Client: How does a binder grip a mostly helical surface where greasy side chains lie among charges of both signs? My target is a tetratricopeptide repeat-containing protein from Streptomyces, and my binder is a nanobody.

Target: METAVQSCRTAGPGAPAGVRALLYGRLAWAYAAAGNVSETERALNTAEAVLGEAGGVPEPDWATWDGNGLQIMTARCWTELRRPLRAIPVLEDVLARYDDTHARDKSLYLSWLADSYLAAGEIEQAATTADRVLELSAGVASVRPRRRIAPVLQGLSAHRTVPAVAEALDRAGG

Starting nanobody: DVQLQASGGGSVQAGGSLRLSCVASQNISNFFAVGWYRQVPGSQRERVALIIRSRPNYAGSVEGRFTISRDNAKNSIYLQMNNLKPEDSAVYYCRAISDSDYWGQGTQVTVSS

In silico complex, binder last:
């Protein structure tokens, strides 16, 4: 928290828009991790406003903070804050731009989507999405998507009579 | 409780245009997201166009052909659909998202070859 607030203060208005937006995104995450819905929303809105100041300047892929970076952080924050109705539409939009050649990132974002579907009570969609995470993560070196999906699979275990749940749990066992 | 009333659907030949309207029963200007989904029988609803906060977002299949807009004074959301294709045939549903999720009743769009 303190480091994120301090970084925003020291950057000042003279820093490039992408840098300022990144710092407000980090601030939003710090507030989300602390459970502060109001400050998270304010920080995300500030990051969006700062990116709008760039005036449509092309954003290179090497920068982590552009329109995609803001959407990813937005989805992460609302997933953490257990606001699935906010997280789901953002995640669906982000994921529409990813194919399977980006398996590491895609599987992580799908894990957030599965978690949000579960939190929203969308059991079949949560299970189908979790199964997809397991499939994609089988070829990925990172343990992060598998670690992230484990609590979702545990929450789904109460719904084994739903075929999609049974399939996802079977894949997890294999 | 927010009620959404969708209208503007109909039949049109390929290459034609339609404009969908969705009127909300109360002010939705501060809602997190508003927009349009569509559904073909036997499939899940899919996103067509959504304004998330202030930024419009489009499905790839409609980008460049469809334009979403809103009129906050009229509590209305619009979808301008140009250069329609047979694969655009579906029931179109408007949606508004706050801390609750609201759907319109749908309006049928049919595009013939």
């Amino acid at each position: 928290m303190e480091t994120a607030v301090q970084s925003c203060r020291t950057a000042g208005p003279g820093a490039p828009a992408g840098v300022r937006a990144l710092l407000y995104g980090r601030l939003a995450w710090a507030y989300a991790a602390a459970g502060n819905v109001s400050e998270t929303e304010r920080a995300l809105n500030t990051a969006e406003a700062v990116l709008g100041e760039a005036g449509g300047v092309p954003e290179p892929d090497w920068a982590t903070w552009d329109g995609n970076g803001l959407q990813i952080m937005t989805a992460r924050c609302w997933t953490e804050l257990r606001r699935p109705l906010r997280a789901i539409p953002v995640l669906e939009d982000v994921l529409a731009r990813y194919d399977d050649t980006h398996a590491r990132d895609k599987s992580l974002y799908l894990s957030w989507l599965a978690d949000s579907y579960l939190a929203a009570g969308e059991i079949e969609q949560a299970a189908t999405t979790a199964d997809r995470v397991l499939e994609l993560s089988a070829g990925v070196a990172s343990v992060r998507p598998r670690r992230r999906i484990a609590p979702v699979l545990q929450g789904l275990s109460a719904h084994r009579t739903v075929p999609a749940v049974a399939e996802a749990l079977d894949r997890a066992g294999g | 409780d927010v009620q959404l009333q969708a209208s503007g659907g109909g039949s049109v030949q390929a290459g034609g245009s339609l404009r969908l309207s969705c009127v909300a029963s109360q002010n939705i200007s501060n809602f997190f997201a508003v927009g349009w989904y569509r559904q073909v029988p036997g499939s899940q609803r899919e996103r067509v166009a959504l304004i998330i906060r202030s930024r419009p977002n489009y499905a790839g299949s409609v980008e460049g052909r469809f334009t979403i807009s809103r009129d906050n004074a009229k509590n209305s959301i619009y979808l301008q659909m140009n250069n329609l294709k047979p694969e655009d045939s579906a029931v179109y549903y408007c949606r508004a998202i706050s801390d609750s999720d609201y759907w319109g009743q749908g309006t049928q769009v049919t595009v013939s070859s």

Consultant: It has to cover nonpolar groups without stranding charges away from water. The target offers hydrophobic Trp78, Leu85, Pro89 and Val90, acidic Glu48 and Asp93, and basic Arg83 and Arg86. The structures here are computed models, so every effect on binding is a prediction, not a measurement. Numbering is sequential along each chain, with no antibody scheme. Each mutant is built on and compared with the reference, the best design so far.

Client: What does Arg53Met do in the nanobody's CDR2?

Consultant: Predicted affinity is lower. Arg53 forms a salt bridge with the target's Glu48, whereas the mutant has no reliable placement. Methionine is long but uncharged, and the starting design may have too little other support to spare that pairing.

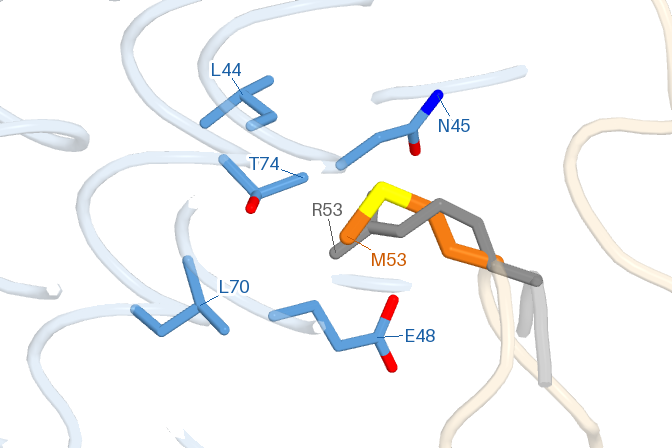
Arg53Met near target Leu44, Asn45, Glu48 and Thr74, with the old side chain gray, the new one orange and target residues blue. Only one of the repeated predictions is pictured each time, with dashes for its possible hydrogen bonds; only those that persist from model to model count as bonds in the text.

Client: And Asn57Tyr, in the same loop?

Consultant: Predicted affinity is higher, and this mutant becomes the reference. Asn57 rests against the target's Asp93; the larger tyrosine keeps that contact and reaches Gln71. Target Thr74 also gains a contact with binder Phe32 and a hydrogen bond with binder Arg53, suggesting a snugger fit beyond the ring itself.

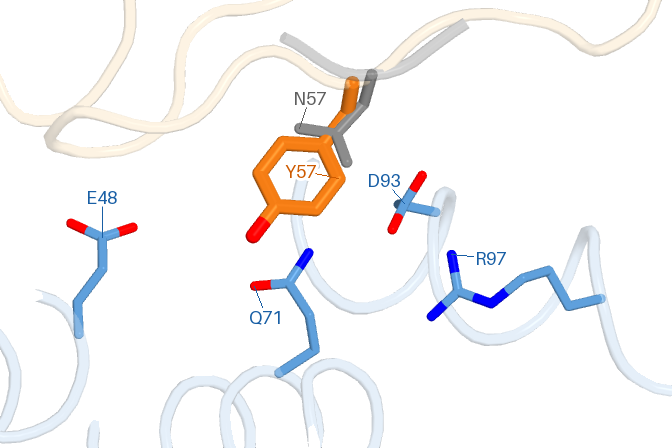
Asn57Tyr beside target Glu48, Gln71, Asp93 and Arg97.

Client: What about Asp99Tyr in CDR3?

Consultant: That gives much lower predicted affinity. Asp99 makes salt bridges with the target's Arg83 and Arg86, and with tyrosine the complex is too uncertain to interpret. A neutral ring probably cannot replace a carboxylate between these positive charges.

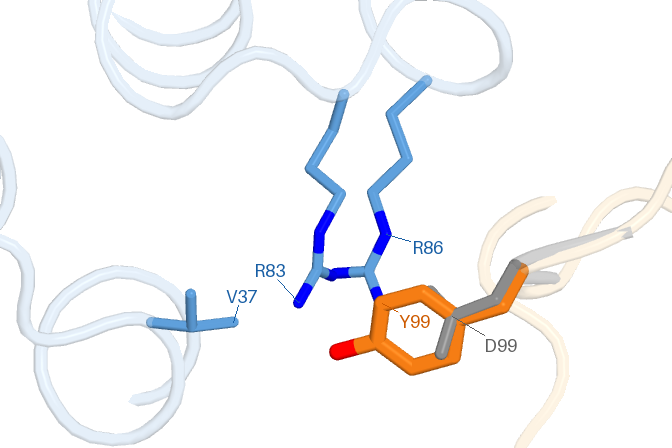
Asp99Tyr overlaid on the earlier pose, with target Arg83 and Arg86.

Client: How does Ser54Gly fare in CDR2?

Consultant: Predicted affinity is far lower. Ser54 hydrogen bonds to the target's Glu48, and the glycine version has no dependable binding position. Losing the hydroxyl may leave that acid short of a partner, and glycine may also loosen the loop.

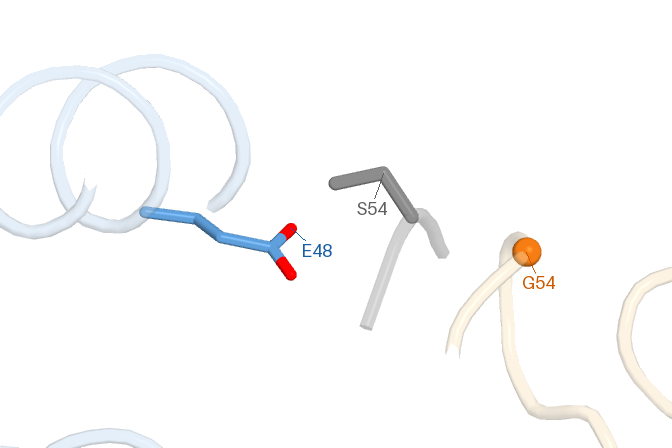
Ser54Gly next to target Glu48.

Client: Suppose we combine Phe32Leu/Ser54Val/Ser98Gly.

Consultant: Predicted affinity is much lower, with no trustworthy arrangement of the chains. In the reference, CDR1's Phe32 nestles against target Thr74, Trp78, Arg86 and Val90, Ser54 bonds to target Glu48, and CDR3's Ser98 only grazes target Leu85 and Arg86. Leucine loses the aromatic face, valine lacks the hydroxyl, and glycine adds flexibility, but their effects cannot be separated.

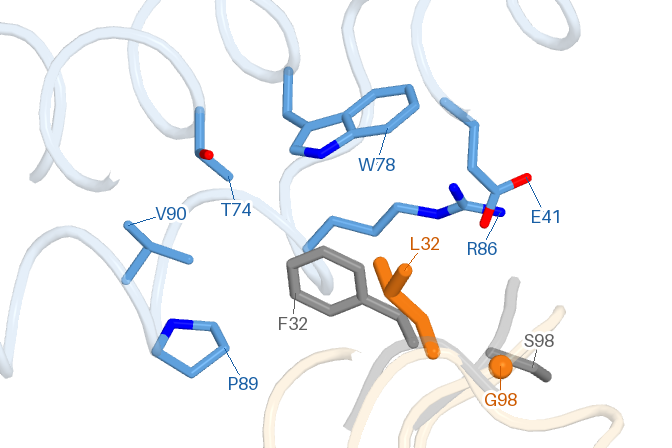
Phe32Leu and Ser98Gly overlaid on the earlier pose, with target Thr74, Trp78, Arg86 and Val90.

Client: What happens with Tyr57Glu?

Consultant: The mutant is far lower in predicted affinity. Tyr57 lies against the target's Gln71 and Asp93, while glutamate yields no credible complex. Placing a negative charge beside Asp93 plausibly turns a contact into repulsion.

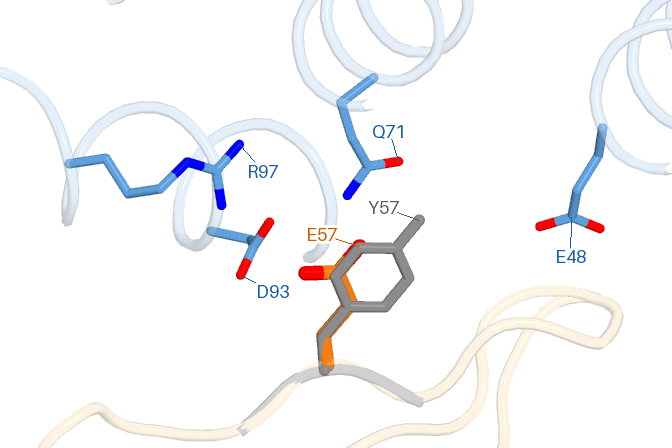
Tyr57Glu overlaid on the earlier pose, with target Glu48, Gln71, Asp93 and Arg97.

Client: And Phe32Gln?

Consultant: Much lower predicted affinity, and the binder's position is unresolved. The phenyl ring fits among target Thr74, Trp78, Arg86 and Val90. A flexible, polar amide is probably a poor cover for this largely nonpolar patch.

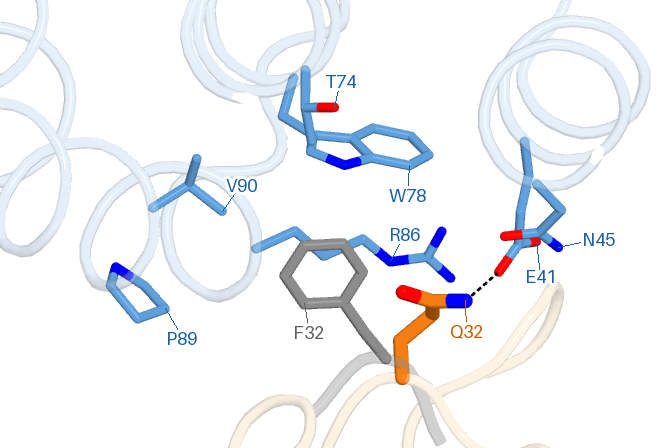
Phe32Gln among target Thr74, Trp78, Arg86 and Val90.

Client: What comes of Arg53Met/Tyr57Val/Ser98Asn?

Consultant: Predicted affinity is higher, and all three changes enter the reference. Arg53 touches target Asn45, pairs with Glu48 and hydrogen bonds to Thr74; Met53 instead lies against Leu44 and Glu48, trading polar bonds for nonpolar contact. Val57 keeps target Asp93 but gives up Gln71, and Asn98, like serine, just brushes target Leu85 and Arg86.

Meanwhile, binder Arg55 gains a contact with target Gln71 and a salt bridge with Asp93, though it approaches the like-charged Arg97. Binder Ile97 loses touch with target Pro89. The smaller valine may make room for Arg55, but no single change can take the credit. Arg53Met alone lowers predicted affinity in the starting design, so its effect may depend on its neighbors.

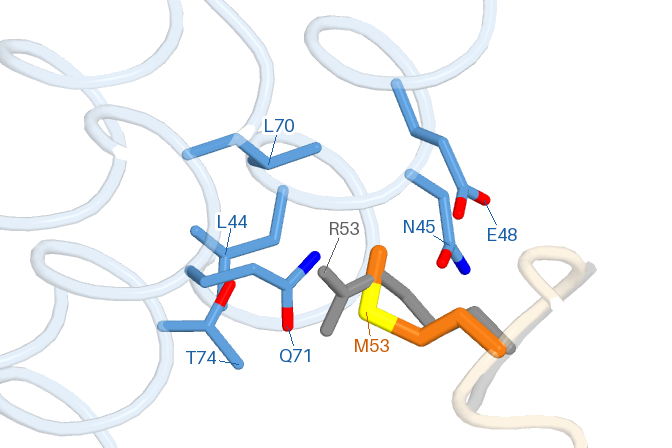
Arg53Met in the combined mutant, with target Leu44, Asn45, Glu48, Gln71 and Thr74.

Client: What does Phe32Tyr do?

Consultant: Predicted affinity is far lower, and no convincing complex emerges. Tyrosine keeps the ring that meets target Thr74, Trp78, Arg86 and Val90, adding only a hydroxyl. The patch may lack room or a hydrogen-bonding partner for it.

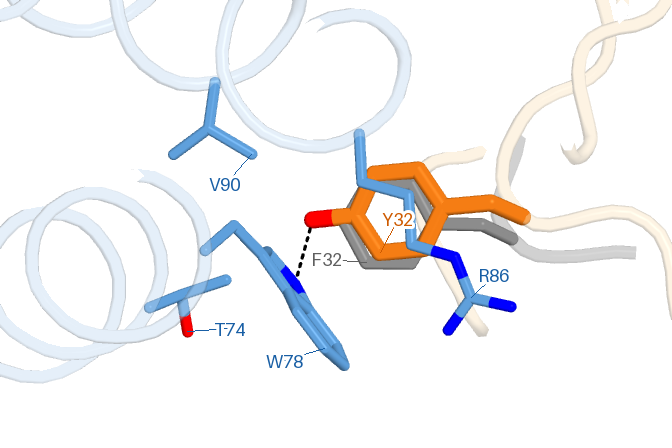
Phe32Tyr with target Thr74, Trp78, Arg86 and Val90.

Client: And Phe32Met?

Consultant: Again predicted affinity is much lower, with the placement uncertain. Methionine is hydrophobic, but lacks the flat, rigid face that Phe32 presents to target Trp78 and its neighbors. Taken with glutamine and tyrosine, this suggests that both shape and nonpolar character matter.

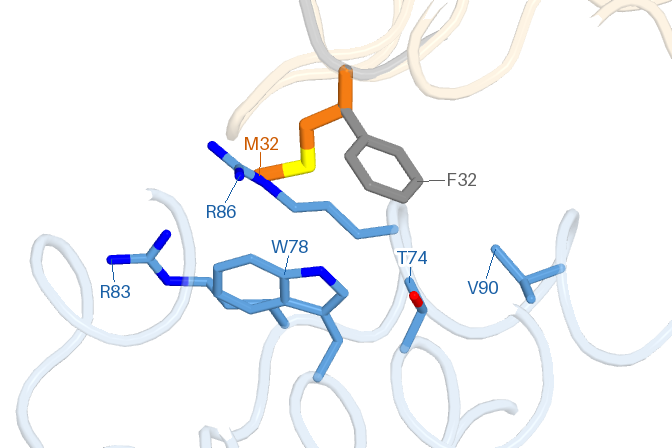
Phe32Met overlaid on the earlier pose, with target Thr74, Trp78, Arg86 and Val90.

Client: How about Phe32Gln/Val57Tyr/Ile97Tyr?

Consultant: This mutant has far lower predicted affinity and no reliable binding mode. It removes the phenyl ring from the target's Trp78 patch and adds bulk where Val57 meets target Asp93 and CDR3's Ile97 meets target Leu85. Phe32Gln alone is very damaging in an earlier reference and could suffice here, so we learn little about either tyrosine.

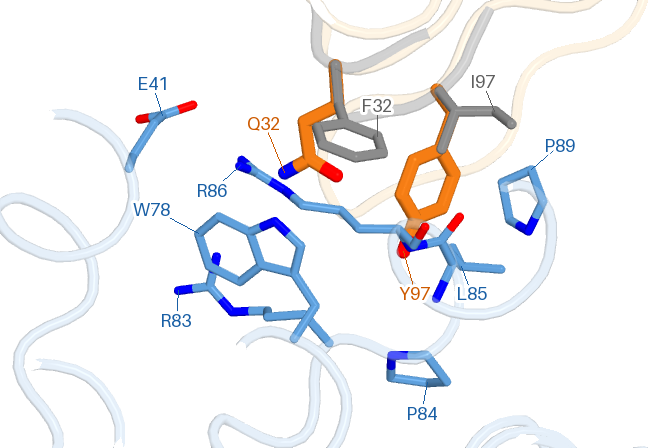
Phe32Gln and Ile97Tyr overlaid on the earlier pose, with target Trp78, Leu85, Arg86 and Pro89.

Client: What is the effect of Asp99Gly?

Consultant: Predicted affinity is much lower. Glycine cannot form the salt bridges to target Arg83 and Arg86, and where the binder sits becomes unclear. Since tiny glycine and bulky tyrosine fare alike, the missing charge is a likelier cause than size.

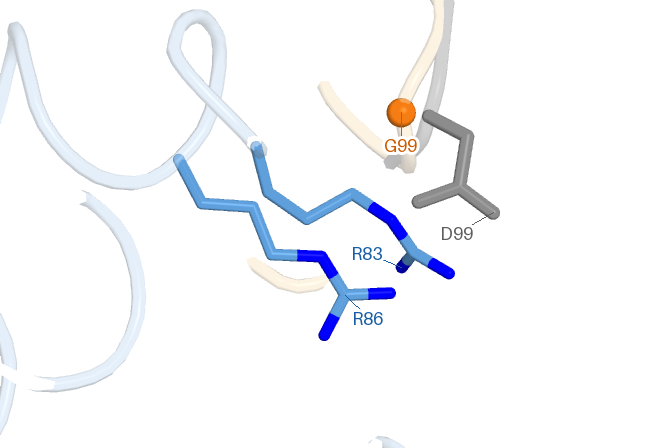
Asp99Gly overlaid on the earlier pose, with target Arg83 and Arg86.

Client: And Ile52Lys in CDR2?

Consultant: Predicted affinity is lower. Ile52 covers the target's Pro89 and Val90; lysine keeps those contacts and adds a salt bridge to Asp93. However, binder Arg55 loses its own bridge to Asp93 and moves away from target Gln71 and Arg97. The lysine seems to compete for an acid that already has a partner, while suiting the greasy surface less well.

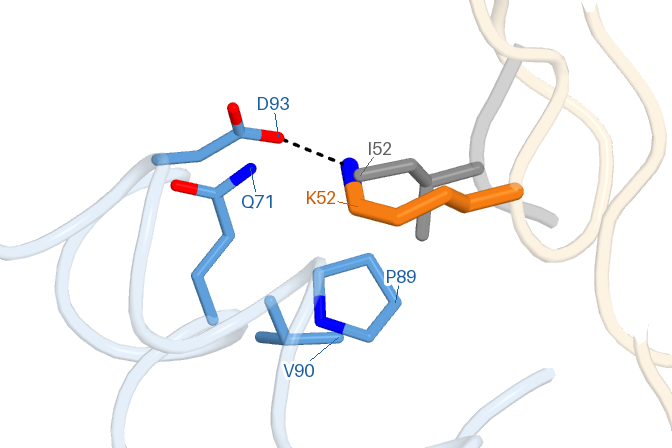
Ile52Lys with target Gln71, Pro89, Val90 and Asp93.

Client: What of Arg55His/Ile97Glu/Asp99Ile?

Consultant: Far lower predicted affinity, with no dependable model of the complex. Histidine is shorter and mostly neutral where Arg55 pairs with target Asp93, glutamate brings charge to target Leu85, and isoleucine cannot pair with target Arg83 and Arg86. Losing Asp99 might be enough, though this mutant does not isolate it.

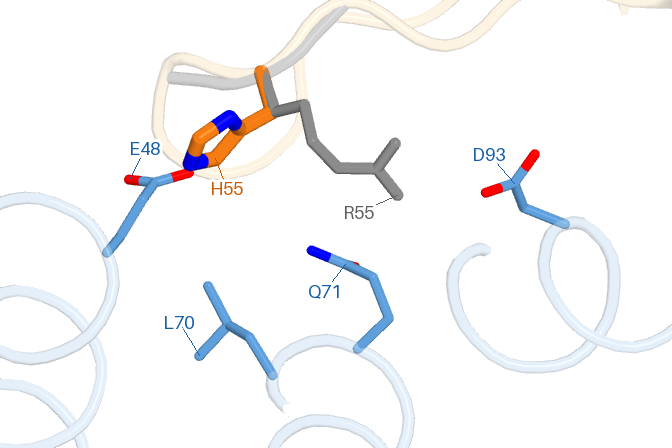
Arg55His overlaid on the earlier pose, with target Glu48, Leu70, Gln71 and Asp93.

Client: How does Asp101Gly in CDR3 compare?

Consultant: Predicted affinity is much higher, making this the reference. Asp101 presses against the target's Leu85, whereas glycine hardly reaches it. The contacts alone do not explain the gain. Removing a carboxylate from beside a hydrophobic side chain may spare the cost of stripping away its water, or glycine may let the loop settle differently.

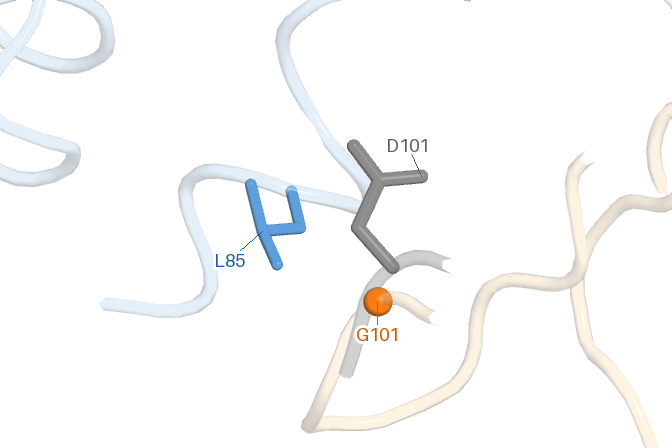
Asp101Gly beside target Leu85.

Client: And Ile97Thr?

Consultant: Predicted affinity is essentially unchanged, so the reference keeps Ile97. Isoleucine leans on target Leu85, while threonine hydrogen bonds to that residue's backbone. Binder Ala33 also gains a contact with target Pro89, and framework Arg47 a salt bridge with target Asp93. These additions may simply balance the lost hydrophobic contact.

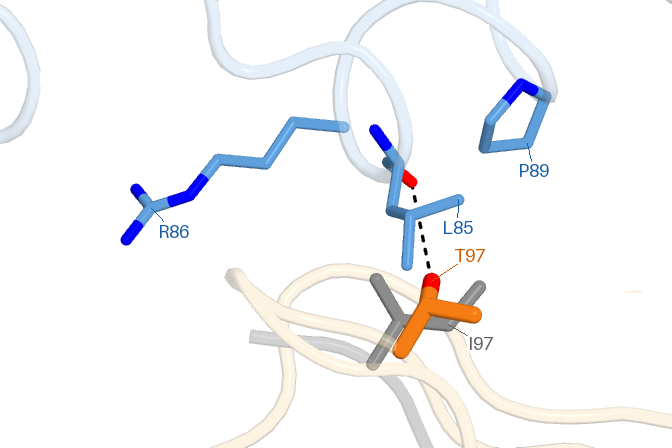
Ile97Thr with target Leu85, Arg86 and Pro89.

Client: What does Arg55Ala do in CDR2?

Consultant: It leaves predicted affinity lower. Arg55 lies along target Gln71, hydrogen bonds to it and pairs with Asp93. Alanine offers only a backbone hydrogen bond to target Glu48, and binder Met53 loses touch with target Leu44. The arginine's contacts apparently outweigh any repulsion from the target's nearby Arg97.

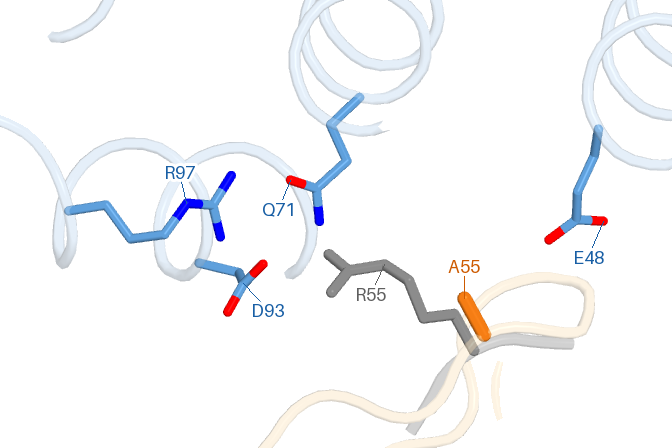
Arg55Ala with target Glu48, Gln71, Asp93 and Arg97.

Client: Which design comes out best overall?

Consultant: The one carrying Arg53Met/Asn57Val/Ser98Asn/Asp101Gly relative to the start. Its predicted affinity is much higher, and its interface is modeled with confidence. In it, Asn98 hydrogen bonds to target Arg86, and framework Arg47 forms a salt bridge with target Glu92.

Final nanobody: DVQLQASGGGSVQAGGSLRLSCVASQNISNFFAVGWYRQVPGSQRERVALIIMSRPVYAGSVEGRFTISRDNAKNSIYLQMNNLKPEDSAVYYCRAINDSGYWGQGTQVTVSS

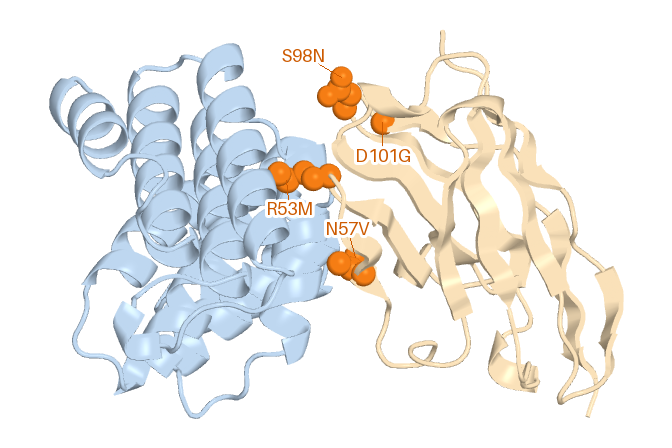
The final complex, target pale blue and binder pale orange, with side chains that differ from the start as orange spheres.

Client: So what does this target want from a binder?

Consultant: The predictions favor a hydrophobic center supported by well-placed charges. They most clearly favor phenylalanine at binder position 32, against the target's Trp78 patch, and aspartate at 99, facing its Arg83 and Arg86. In CDR2 they favor nonpolar Ile52 over target Pro89 and Val90, the Ser54 hydroxyl for target Glu48, and Arg55 for target Gln71 and Asp93.

Other positions allow more choice. Binder Met53, Val57 and Asn98 are supported as a set, position 97 accepts isoleucine or threonine, and glycine is preferred to aspartate at 101, beside target Leu85. The predictions argue against even conservative replacements of Phe32, removing the charge at 99, putting an acid at 57 near target Asp93, or adding a lysine at 52 that competes with Arg55.